# Designing an antibody Fv against a Thalassospira Hpt domain-containing protein

Target (residues written without a prefix): MNASINMNSFQSKIAALRERYAEQTSEKIDFIVSTWSRYCETPNRDDFEVLLMEVHRISGTAKTYGFPRLGEMACDLEKLLIDEGVANPSAKALSIIDQLKDYSADEDEGFEA

Starting Fv (H: for heavy, L: for light, each numbered sequentially): VH: EVKLEESGGGLVQPGGSMKLSCAASGFPFGFVYIDWVRQSPEKGLEWVAEISNPWNDIAIHYAESVKGRFTVSRDDSKSSVYLQMNSLRAEDTGIYYCSGAIRGYWGQGTLVTVSA VL: QVVLTQSPGIMSASPGEKVTITCSASSSVNSMYWFQQKPGTSPKLWIYSTSQLASGVPARFRGSGSGTSYSLTISRMEAEDAATYYCQQNEDNLLTFGGGTKLEIK

Modelled complex:
């Protein structure tokens, strides 16, 4: 009997927000991977800053939306980008990019969908 | 959440001075370039100044129309960029935006009106 | 300084129609940037480095060009694409914008 309209509505809103975030995750990863590829081929300020900003946003939001593994990968990648600057891409950053390519939001350890 | 907020605009007489502020939050401040861009009905969008971060060589560039009159600066402890505007002219009237990461993020703007 | 001339100044397009906006530079530049602005809002980066879509920009948008001639193309106009589009260049760390192209939906 504890099916209060407020609790059901609240849980529905949380689930919808998480689902929207998960639906956007594939596009965000594709954007990061493609930007990384251009950056690796010709290191430049534009691709670096675009990449850093997208990685930074995921690092700051993914855990809150229930995607802690995505958040951790983004945080680690952000630290590497900051440490390396506009320079030759590192093998460590490439390893994280490869993990992102295989990432699935459905398999993250956060909240169940 | 990435956010840029401009403040300090208002009405000023020609020849006067004004200082604008841009507060950055949720931003990797110090690792991206910050630009000041203004907008008016007569001239549309007009770049004003750019400041790099201290992580790279600091580079500051100004539009020719403001060089010698405007000074951009930063305060890392406040995650803020400033635009000091001196010897203001009527043609400096407009909405002043700060923007970051190759102008990928913009504040809401602050209105500067230079009128007698 | 590089002067950017956008053409046309104003245009209308029906839903599904292909749209092309041009930006001509007074001297050769290495890349072009495009911004979308809707009334009462700040500009948004739309296309950078000539052909790269900014994060979240629909795939129906395309940027192209080189030298002094650049364009933004929408393969199929949608109502939400109605806005003013500005081109921008940054040769020699001196940035200039075009005058804008106002795109309206019919």
């Amino acid at each position: 009997m504890n099916a209060s309209i407020n609790m059901n509505s609240f849980q529905s809103k949380i689930a919808a927000l998480r689902e929207r975030y998960a639906e956007q995750t594939s596009e965000k990863i594709d954007f990061i991977v493609s930007t990384w590829s251009r950056y690796c081929e010709t290191p430049n300020r534009d691709d670096f800053e675009v990449l850093l900003m997208e990685v930074h946003r995921i690092s700051g939001t993914a855990k809150t939306y229930g995607f802690p593994r995505l958040g951790e990968m983004a945080c680690d990648l952000e630290k590497l980008l900051i440490d390396e600057g506009v320079a030759n891409p590192s093998a460590k950053a490439l390893s994280i990019i490869d993990q992102l390519k295989d990432y699935s939001a459905d398999e993250d350890e956060g909240f169940e969908a | 959440e990435v956010k840029l907020e401009e403040s300090g605009g208002g009405l000023v007489q020609p020849g006067g001075s004004m200082k604008l502020s841009c507060a950055a939050s949720g931003f990797p401040f110090g690792f991206v370039y910050i630009d000041w861009v203004r907008q008016s009905p007569e001239k549309g969008l007009e770049w004003v100044a750019e400041i790099s971060n201290p992580w790279n060589d600091i580079a500051i560039h100004y539009a020719e129309s403001v060089k010698g009159r405007f000074t951009v600066s930063r305060d890392d402890s406040k995650s803020s960029v400033y635009l000091q505007m001196n010897s203001l002219r009527a043609e400096d009237t407009g909405i002043y935006y700060c923007s970051g990461a190759i102008r990928g993020y913009w504040g809401q703007g602050t209105l500067v009106t230079v009128s007698a | 300084q590089v002067v950017l001339t956008q053409s046309p100044g104003i245009m209308s397009a029906s839903p599904g129609e292909k749209v092309t906006i041009t930006c001509s530079a007074s001297s050769s530049v290495n890349s072009m940037y495009w911004f979308q602005q809707k009334p009462g809002t700040s500009p948004k980066l739309w296309i950078y480095s000539t052909s790269q879509l900014a994060s979240g920009v629909p795939a129906r948008f395309r940027g192209s060009g080189s030298g002094t001639s650049y364009s933004l193309t929408i393969s199929r106009m949608e109502a939400e694409d109605a806005a003013t589009y500005y081109c921008q260049q940054n040769e020699d760390n001196l940035l200039t914008f075009g005058g804008g192209t106002k795109l309206e939906i019919k």

All structures and effects on binding were computed, and none has been tested by experiment.

## CDR-H1 and the light-chain tyrosines

Step 1 combined H:p.Gly26Pro, H:p.Tyr33Glu, L:p.Tyr33Glu and L:p.Ser49Asn. The backbones of H:Gly26 and H:Tyr33 had hydrogen-bonded to His56 and Glu49 respectively, H:Tyr33 had rested against Arg45, and both light-chain residues had hydrogen-bonded to Asp46. The variant was expected to be a much weaker binder than the incumbent, here the starting design. It could not be placed reliably, perhaps because the new glutamates repelled Glu49 and Asp46.

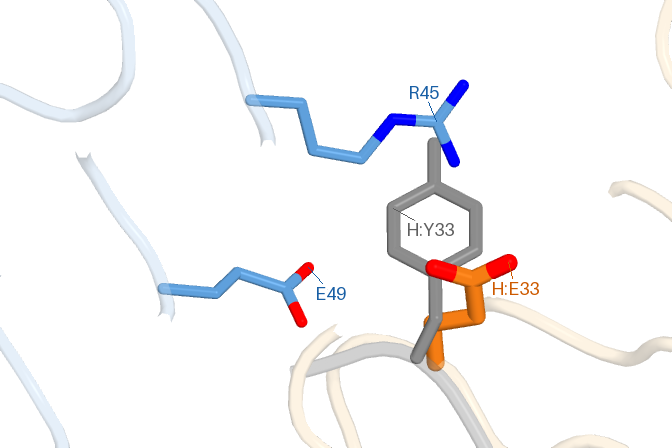
H:p.Tyr33Glu laid onto the incumbent's pose near Arg45 and Glu49, with the old side chain gray, the new one orange and target residues blue. Dashes in these pictures mark polar contacts in a single prediction; a bond that most other predictions lack is treated as absent in the text.

Step 2 made H:p.Tyr105Leu, L:p.Tyr33Leu, L:p.Tyr48Ile and L:p.Ser55Asn. H:Tyr105 had touched Met53 and Arg57, while L:Tyr33 had hydrogen-bonded to Asp46, framework L:Tyr48 to Arg38 and Asp47, and L:Ser55 to Glu54. The calculation strongly disfavored the set. No dependable pose emerged; aliphatic side chains probably could not replace tyrosine's combination of ring and hydroxyl.

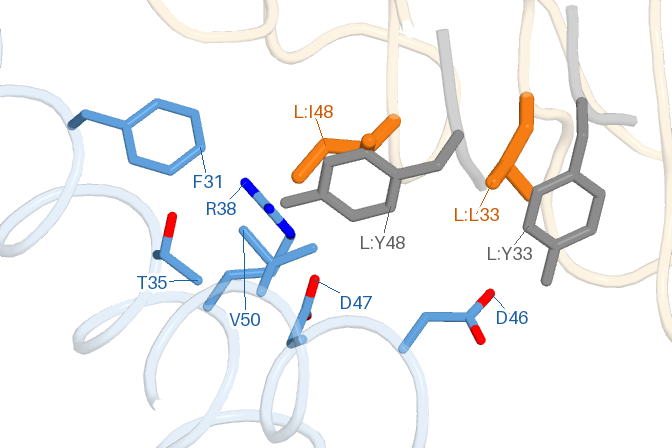
L:p.Tyr48Ile and L:p.Tyr33Leu near Arg38, Asp46, Asp47 and Val50.

## CDR-H3 and CDR-L2

Step 3 brought H:p.Gly30Ala, H:p.Ile102Val, H:p.Gly104Gln and L:p.Gln52Asn. Neither glycine had a lasting contact. H:Ile102 had lain against Asp46, Glu49 and Val50, its backbone bonded to Glu49, and L:Gln52 had hydrogen-bonded to Arg38. A far weaker binder was expected. The pose became uncertain, possibly because the loops needed backbone angles that glycine adopts most easily.

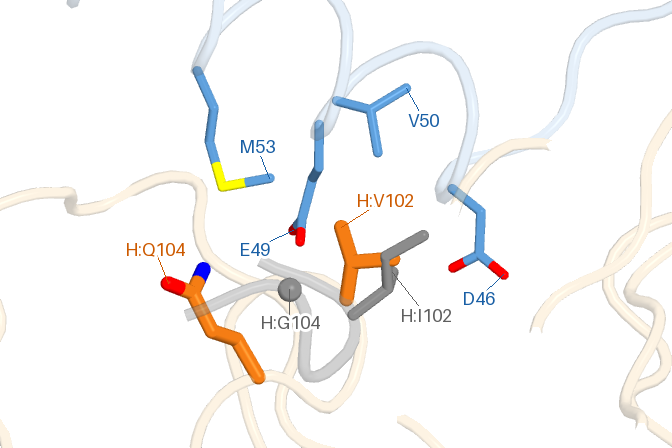
H:p.Ile102Val and H:p.Gly104Gln near Asp46, Glu49, Val50 and Met53.

Step 4 paired H:p.Ile102Val with H:p.Ala101Val, where the alanine had touched Met53. The calculation neither favored nor disfavored the pair. H:Val102 kept Asp46 and the backbone bond but gave up side-chain contact with Glu49 and Val50, which H:Val101 picked up. The loop had apparently just redistributed its bulk.

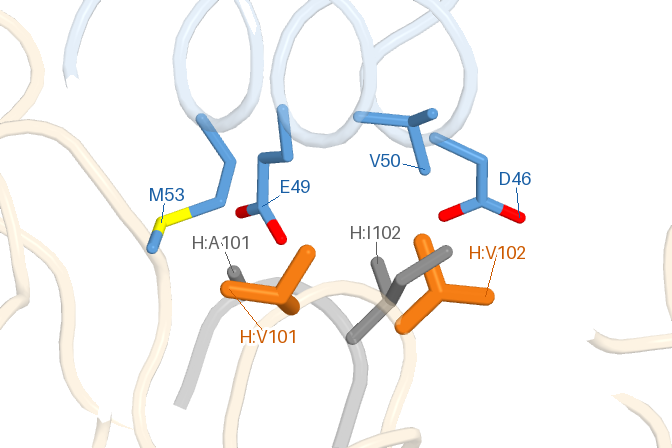
H:p.Ile102Val and H:p.Ala101Val beside Asp46, Glu49, Val50 and Met53.

Step 5 joined H:p.Ile102Val to L:p.Ser55Arg, replacing a CDR-L2 serine that had touched Phe31 and hydrogen-bonded to Glu54. This design was expected to be a stronger binder, and both edits entered the incumbent. H:Val102 behaved as in step 4, while L:Arg55 lay against Phe31 and formed a salt bridge with Glu54. That bridge plausibly outweighed repulsion from nearby Lys28 and Arg57, although the arginine was not tested alone.

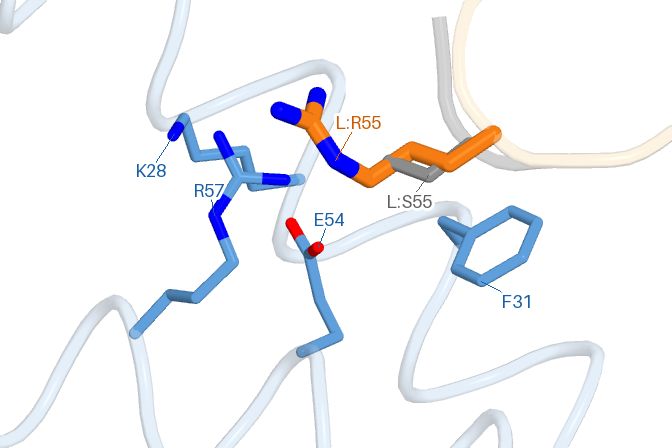
L:p.Ser55Arg among Lys28, Phe31, Glu54 and Arg57.

## Around Asp46 and Met53

In step 6, L:p.Tyr33Gly and L:p.Ser49Thr altered hydrogen-bond partners of Asp46 in CDR-L1 and CDR-L2. The result was heavily disfavored by the calculation. The glycine held no contact, and the threonine only grazed Asn44, Asp46 and Asp47. Burying a carboxylate without enough donors was a likely cost.

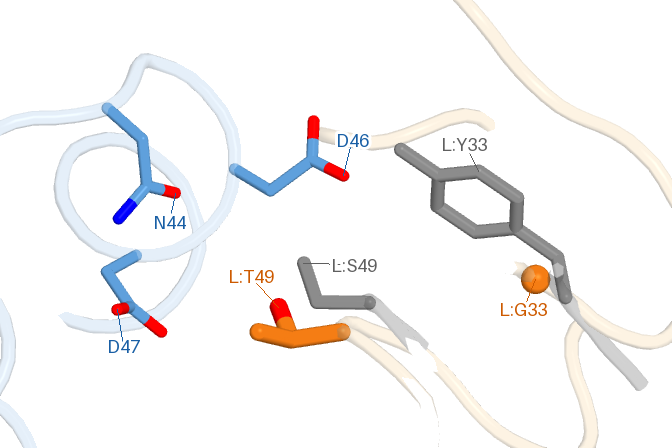
L:p.Ser49Thr and L:p.Tyr33Gly near Asn44, Asp46 and Asp47.

Step 7 changed CDR-H1 through H:p.Pro28Arg and H:p.Tyr33Glu. The proline had nestled against Leu52, Met53 and His56, and the tyrosine had engaged Arg45 and Glu49. The pair was expected to make a much weaker binder. The model found no trustworthy placement. Arginine may have suited the largely nonpolar patch poorly, and glutamate again risked repelling Glu49.

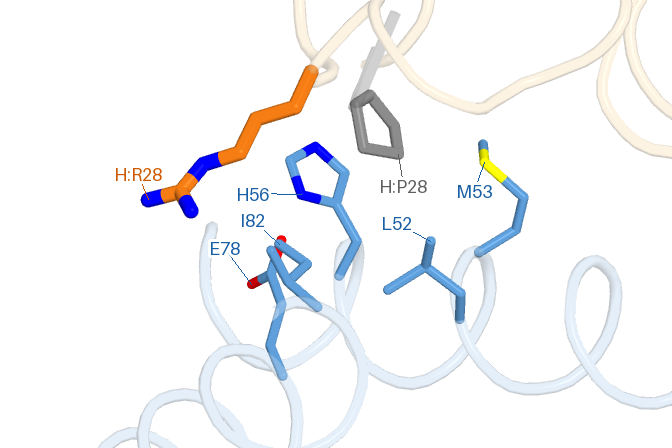
H:p.Pro28Arg laid onto the incumbent's pose near Leu52, Met53 and His56.

Step 8 introduced H:p.Val102Ser, L:p.Tyr33Arg, L:p.Leu53Ile and L:p.Arg55Lys. The valine and tyrosine had contacted Asp46, the leucine had brushed Phe31, and the arginine had bridged to Glu54. The calculation disfavored this combination. H:Ser102 hydrogen-bonded to Glu49 and L:Arg33 paired with Asp46, but L:Ile53 lost touch and L:Lys55 lost Glu54 and Phe31 while staying near Arg57. With hydrogen bonds from L:Tyr48 and L:Ser49 also gone, the losses seemingly outweighed the new salt bridge.

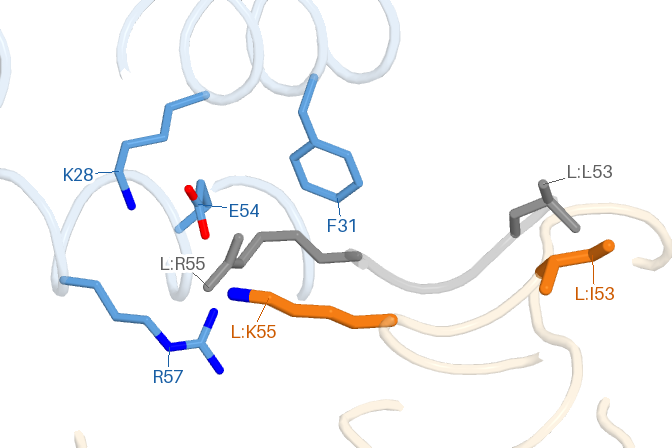
L:p.Arg55Lys and L:p.Leu53Ile near Lys28, Phe31, Glu54 and Arg57.

Step 9 applied H:p.Phe27Leu and H:p.Ala101Ile to residues that both leaned on Met53. Here the expectation was a far weaker binder. H:Ile101 touched Glu49 and Met53, but H:Leu27 only skimmed Met53 and His56, and H:Val2 and H:Pro28 lost Met53. Since valine had been tolerated at H:101, the larger isoleucine, the missing ring or both may have disrupted this hydrophobic cluster.

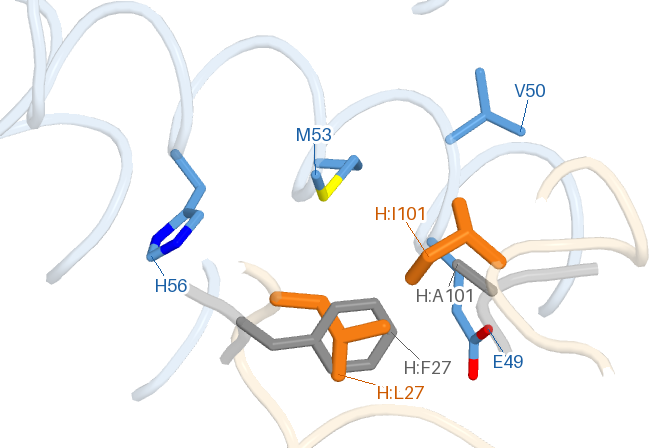
H:p.Ala101Ile and H:p.Phe27Leu around Glu49, Val50, Met53 and His56.

## Around Glu49, Ile82 and Arg38

Step 10 comprised H:p.Tyr33Asn, H:p.Trp55Arg, L:p.Gln52Arg and L:p.Arg55Ser. The CDR-H2 tryptophan had covered Phe48, Ile82, Glu84 and Gly85; the others had engaged Arg45 and Glu49, Arg38, and Glu54 respectively. A weaker binder was expected. The Fv took a different pose, with H:Asn33 hydrogen-bonded to Glu49, H:Arg55 bridged to Glu49, L:Arg52 bridged to Glu27 and L:Ser55 free. The new pairs apparently did not repay the abandoned contacts.

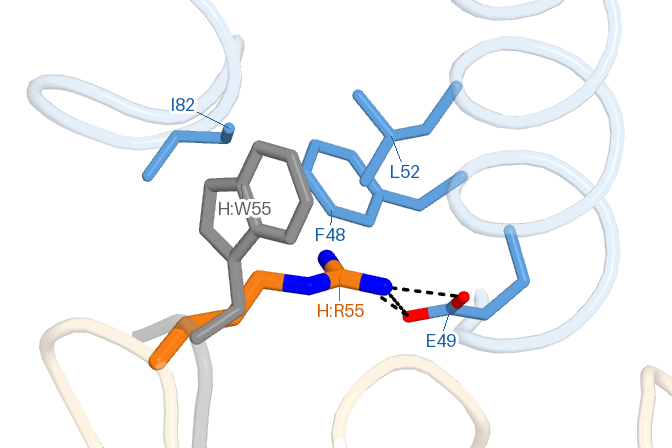
H:p.Trp55Arg near Phe48, Glu49, Leu52 and Ile82, with the old binder laid onto the new pose.

Step 11 tried H:p.Phe27Val, H:p.Ala101Asp, H:p.Tyr105His and L:p.Gln52Asp. The heavy-chain residues had all touched Met53, and the glutamine had bonded to Arg38. These edits were disfavored by the calculation. The pose shifted, H:Val27 and H:His105 lost contact, H:Asp101 sat near the like-charged Glu49, and L:Asp52 scarcely reached Arg38. Repulsion and the uncovering of Met53 probably outweighed a new bridge from H:Arg103 to Asp46.

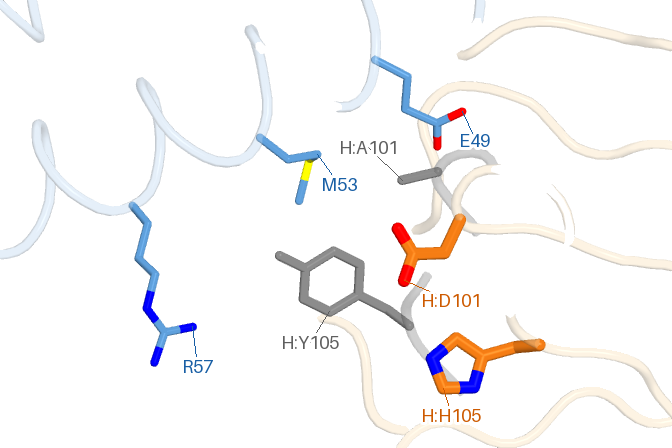
H:p.Ala101Asp and H:p.Tyr105His near Glu49, Met53 and Arg57.

Step 12 combined H:p.Pro28Tyr, H:p.Tyr33Asp, L:p.Gln52Asp and L:p.Arg55His. The old residues had met, in order, the Met53 patch, Arg45 and Glu49, Arg38, and Phe31 and Glu54. The calculation disfavored the variant by a wide margin. Without a reliable pose the cause stayed open, though an acid at H:33 had now repeatedly accompanied this result.

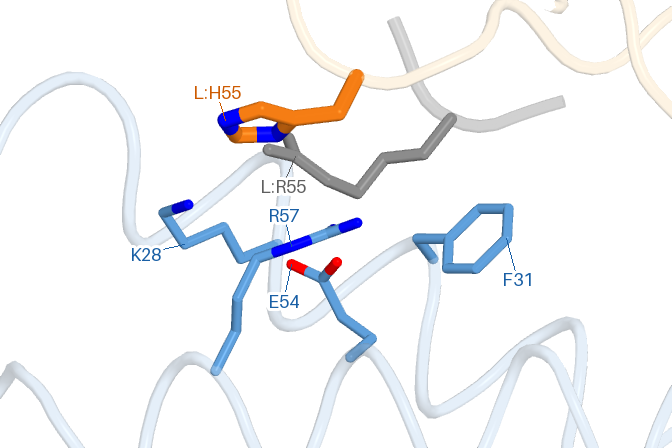
L:p.Arg55His near Lys28, Phe31, Glu54 and Arg57.

Step 13 made H:p.Tyr33His, H:p.Trp55Lys, L:p.Ser31Lys and L:p.Gln52Asn. The tyrosine had engaged Arg45 and Glu49, the tryptophan the Ile82 patch and the glutamine Arg38, while the CDR-L1 serine had no stable partner. The calculation favored the set, which became the incumbent. H:His33 kept the tyrosine's contacts and added a side-chain hydrogen bond to Glu49, and L:Lys31 formed a salt bridge with Asp46. L:Asn52 touched Arg38 without bonding, and H:Lys55 merely brushed Asp83. Better pairing with the acidic residues plausibly compensated for losing the tryptophan.

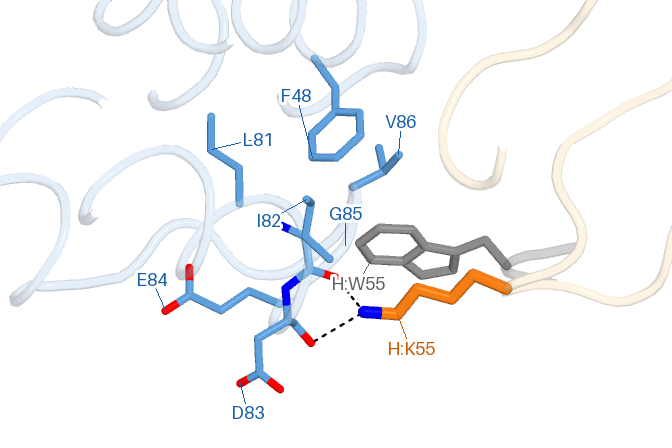
H:p.Trp55Lys near Phe48, Ile82, Asp83, Glu84 and Gly85.

Step 14 coupled H:p.Ser52Gln with L:p.Tyr48Asn. The CDR-H2 serine had grazed Arg45, whereas the tyrosine had bonded to Arg38 and Asp47 and lain against Asp46 and Val50. This variant was expected to be a much weaker binder. H:Gln52 found no partner, L:Asn48 hardly reached Arg38 and Val50, and L:Lys31 and L:Ser49 lost their bonds to Asp46. As in step 2, a smaller residue seemed unable to span the tyrosine's site.

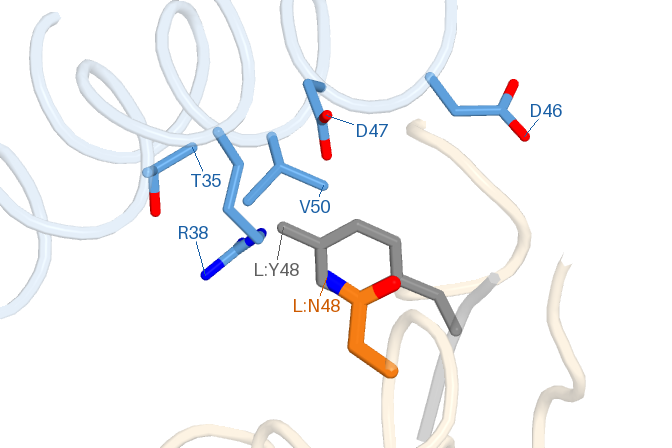
L:p.Tyr48Asn near Arg38, Asp46, Asp47 and Val50.

Step 15 trimmed side chains with H:p.Val102Ala and L:p.Asn52Gly, where the valine had touched Asp46 and the asparagine Arg38. A stronger binder was expected, and both edits were kept. H:Ala102 touched Asp46 and bonded to Glu49 through its backbone, while L:Gly52 only skimmed Arg38. H:Arg103 gained a salt bridge with Asp46, L:Lys31 left Asp46 and bonded to the Arg38 backbone, and L:Asn30 reached Thr42, although H:Val2 lost Met53 and Arg57. The smaller residues may have let neighboring groups settle into better positions.

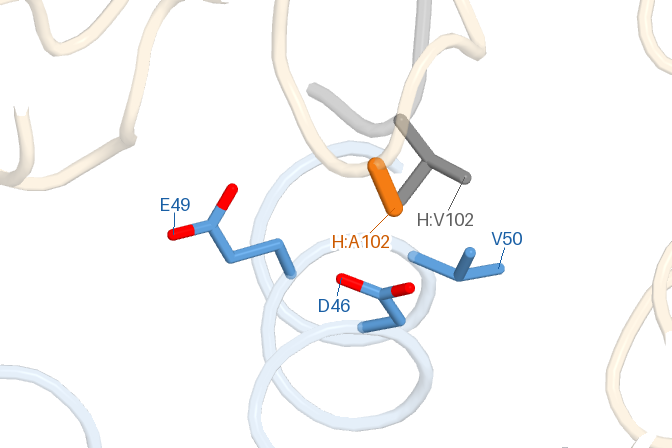
H:p.Val102Ala beside Asp46, Glu49 and Val50.

## The whole interface

The step 15 design was the best overall, expected to be a much stronger binder than the start, with a confidently modeled interface. It carried H:p.Tyr33His, H:p.Trp55Lys, H:p.Ile102Ala, L:p.Ser31Lys, L:p.Gln52Gly and L:p.Ser55Arg.

Its sequence: VH: EVKLEESGGGLVQPGGSMKLSCAASGFPFGFVHIDWVRQSPEKGLEWVAEISNPKNDIAIHYAESVKGRFTVSRDDSKSSVYLQMNSLRAEDTGIYYCSGAARGYWGQGTLVTVSA VL: QVVLTQSPGIMSASPGEKVTITCSASSSVNKMYWFQQKPGTSPKLWIYSTSGLARGVPARFRGSGSGTSYSLTISRMEAEDAATYYCQQNEDNLLTFGGGTKLEIK

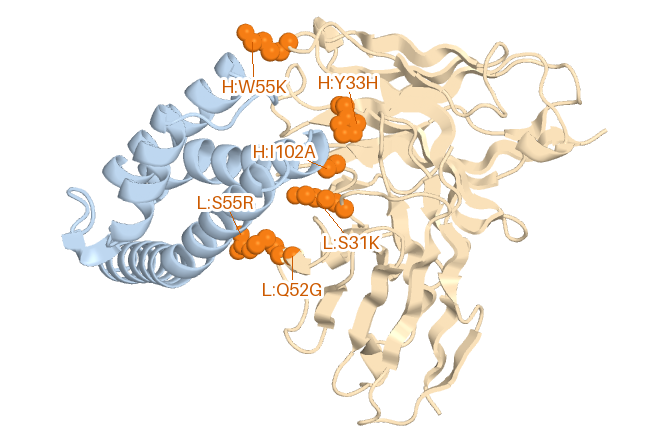
The final complex, with the target pale blue, the binder pale orange and side chains that differ from the start as orange spheres.

Because edits came in groups, the preferences at single positions remained inferences. Around Asp46, Asp47 and Glu49, the predictions favored hydrogen-bond donors and well-placed positive charges: histidine at H:33, lysine at L:31, arginine at H:103 and tyrosine at L:33. They also favored arginine at L:55 for Glu54 and Phe31, and small residues at H:102 and L:52. Favored designs retained H:Glu50 opposite Arg45, L:Tyr48 across Arg38 and Val50, and H:Phe27, H:Pro28, H:Ala101 and H:Tyr105 around Met53.

The predictions argued against acids at H:33 or H:101, against replacing L:Tyr33 or L:Tyr48, and against dismantling the Met53 cluster. Added positive charge was not enough in itself: the calculation favored it only in designs that kept those tyrosines and the arginine reaching Glu54.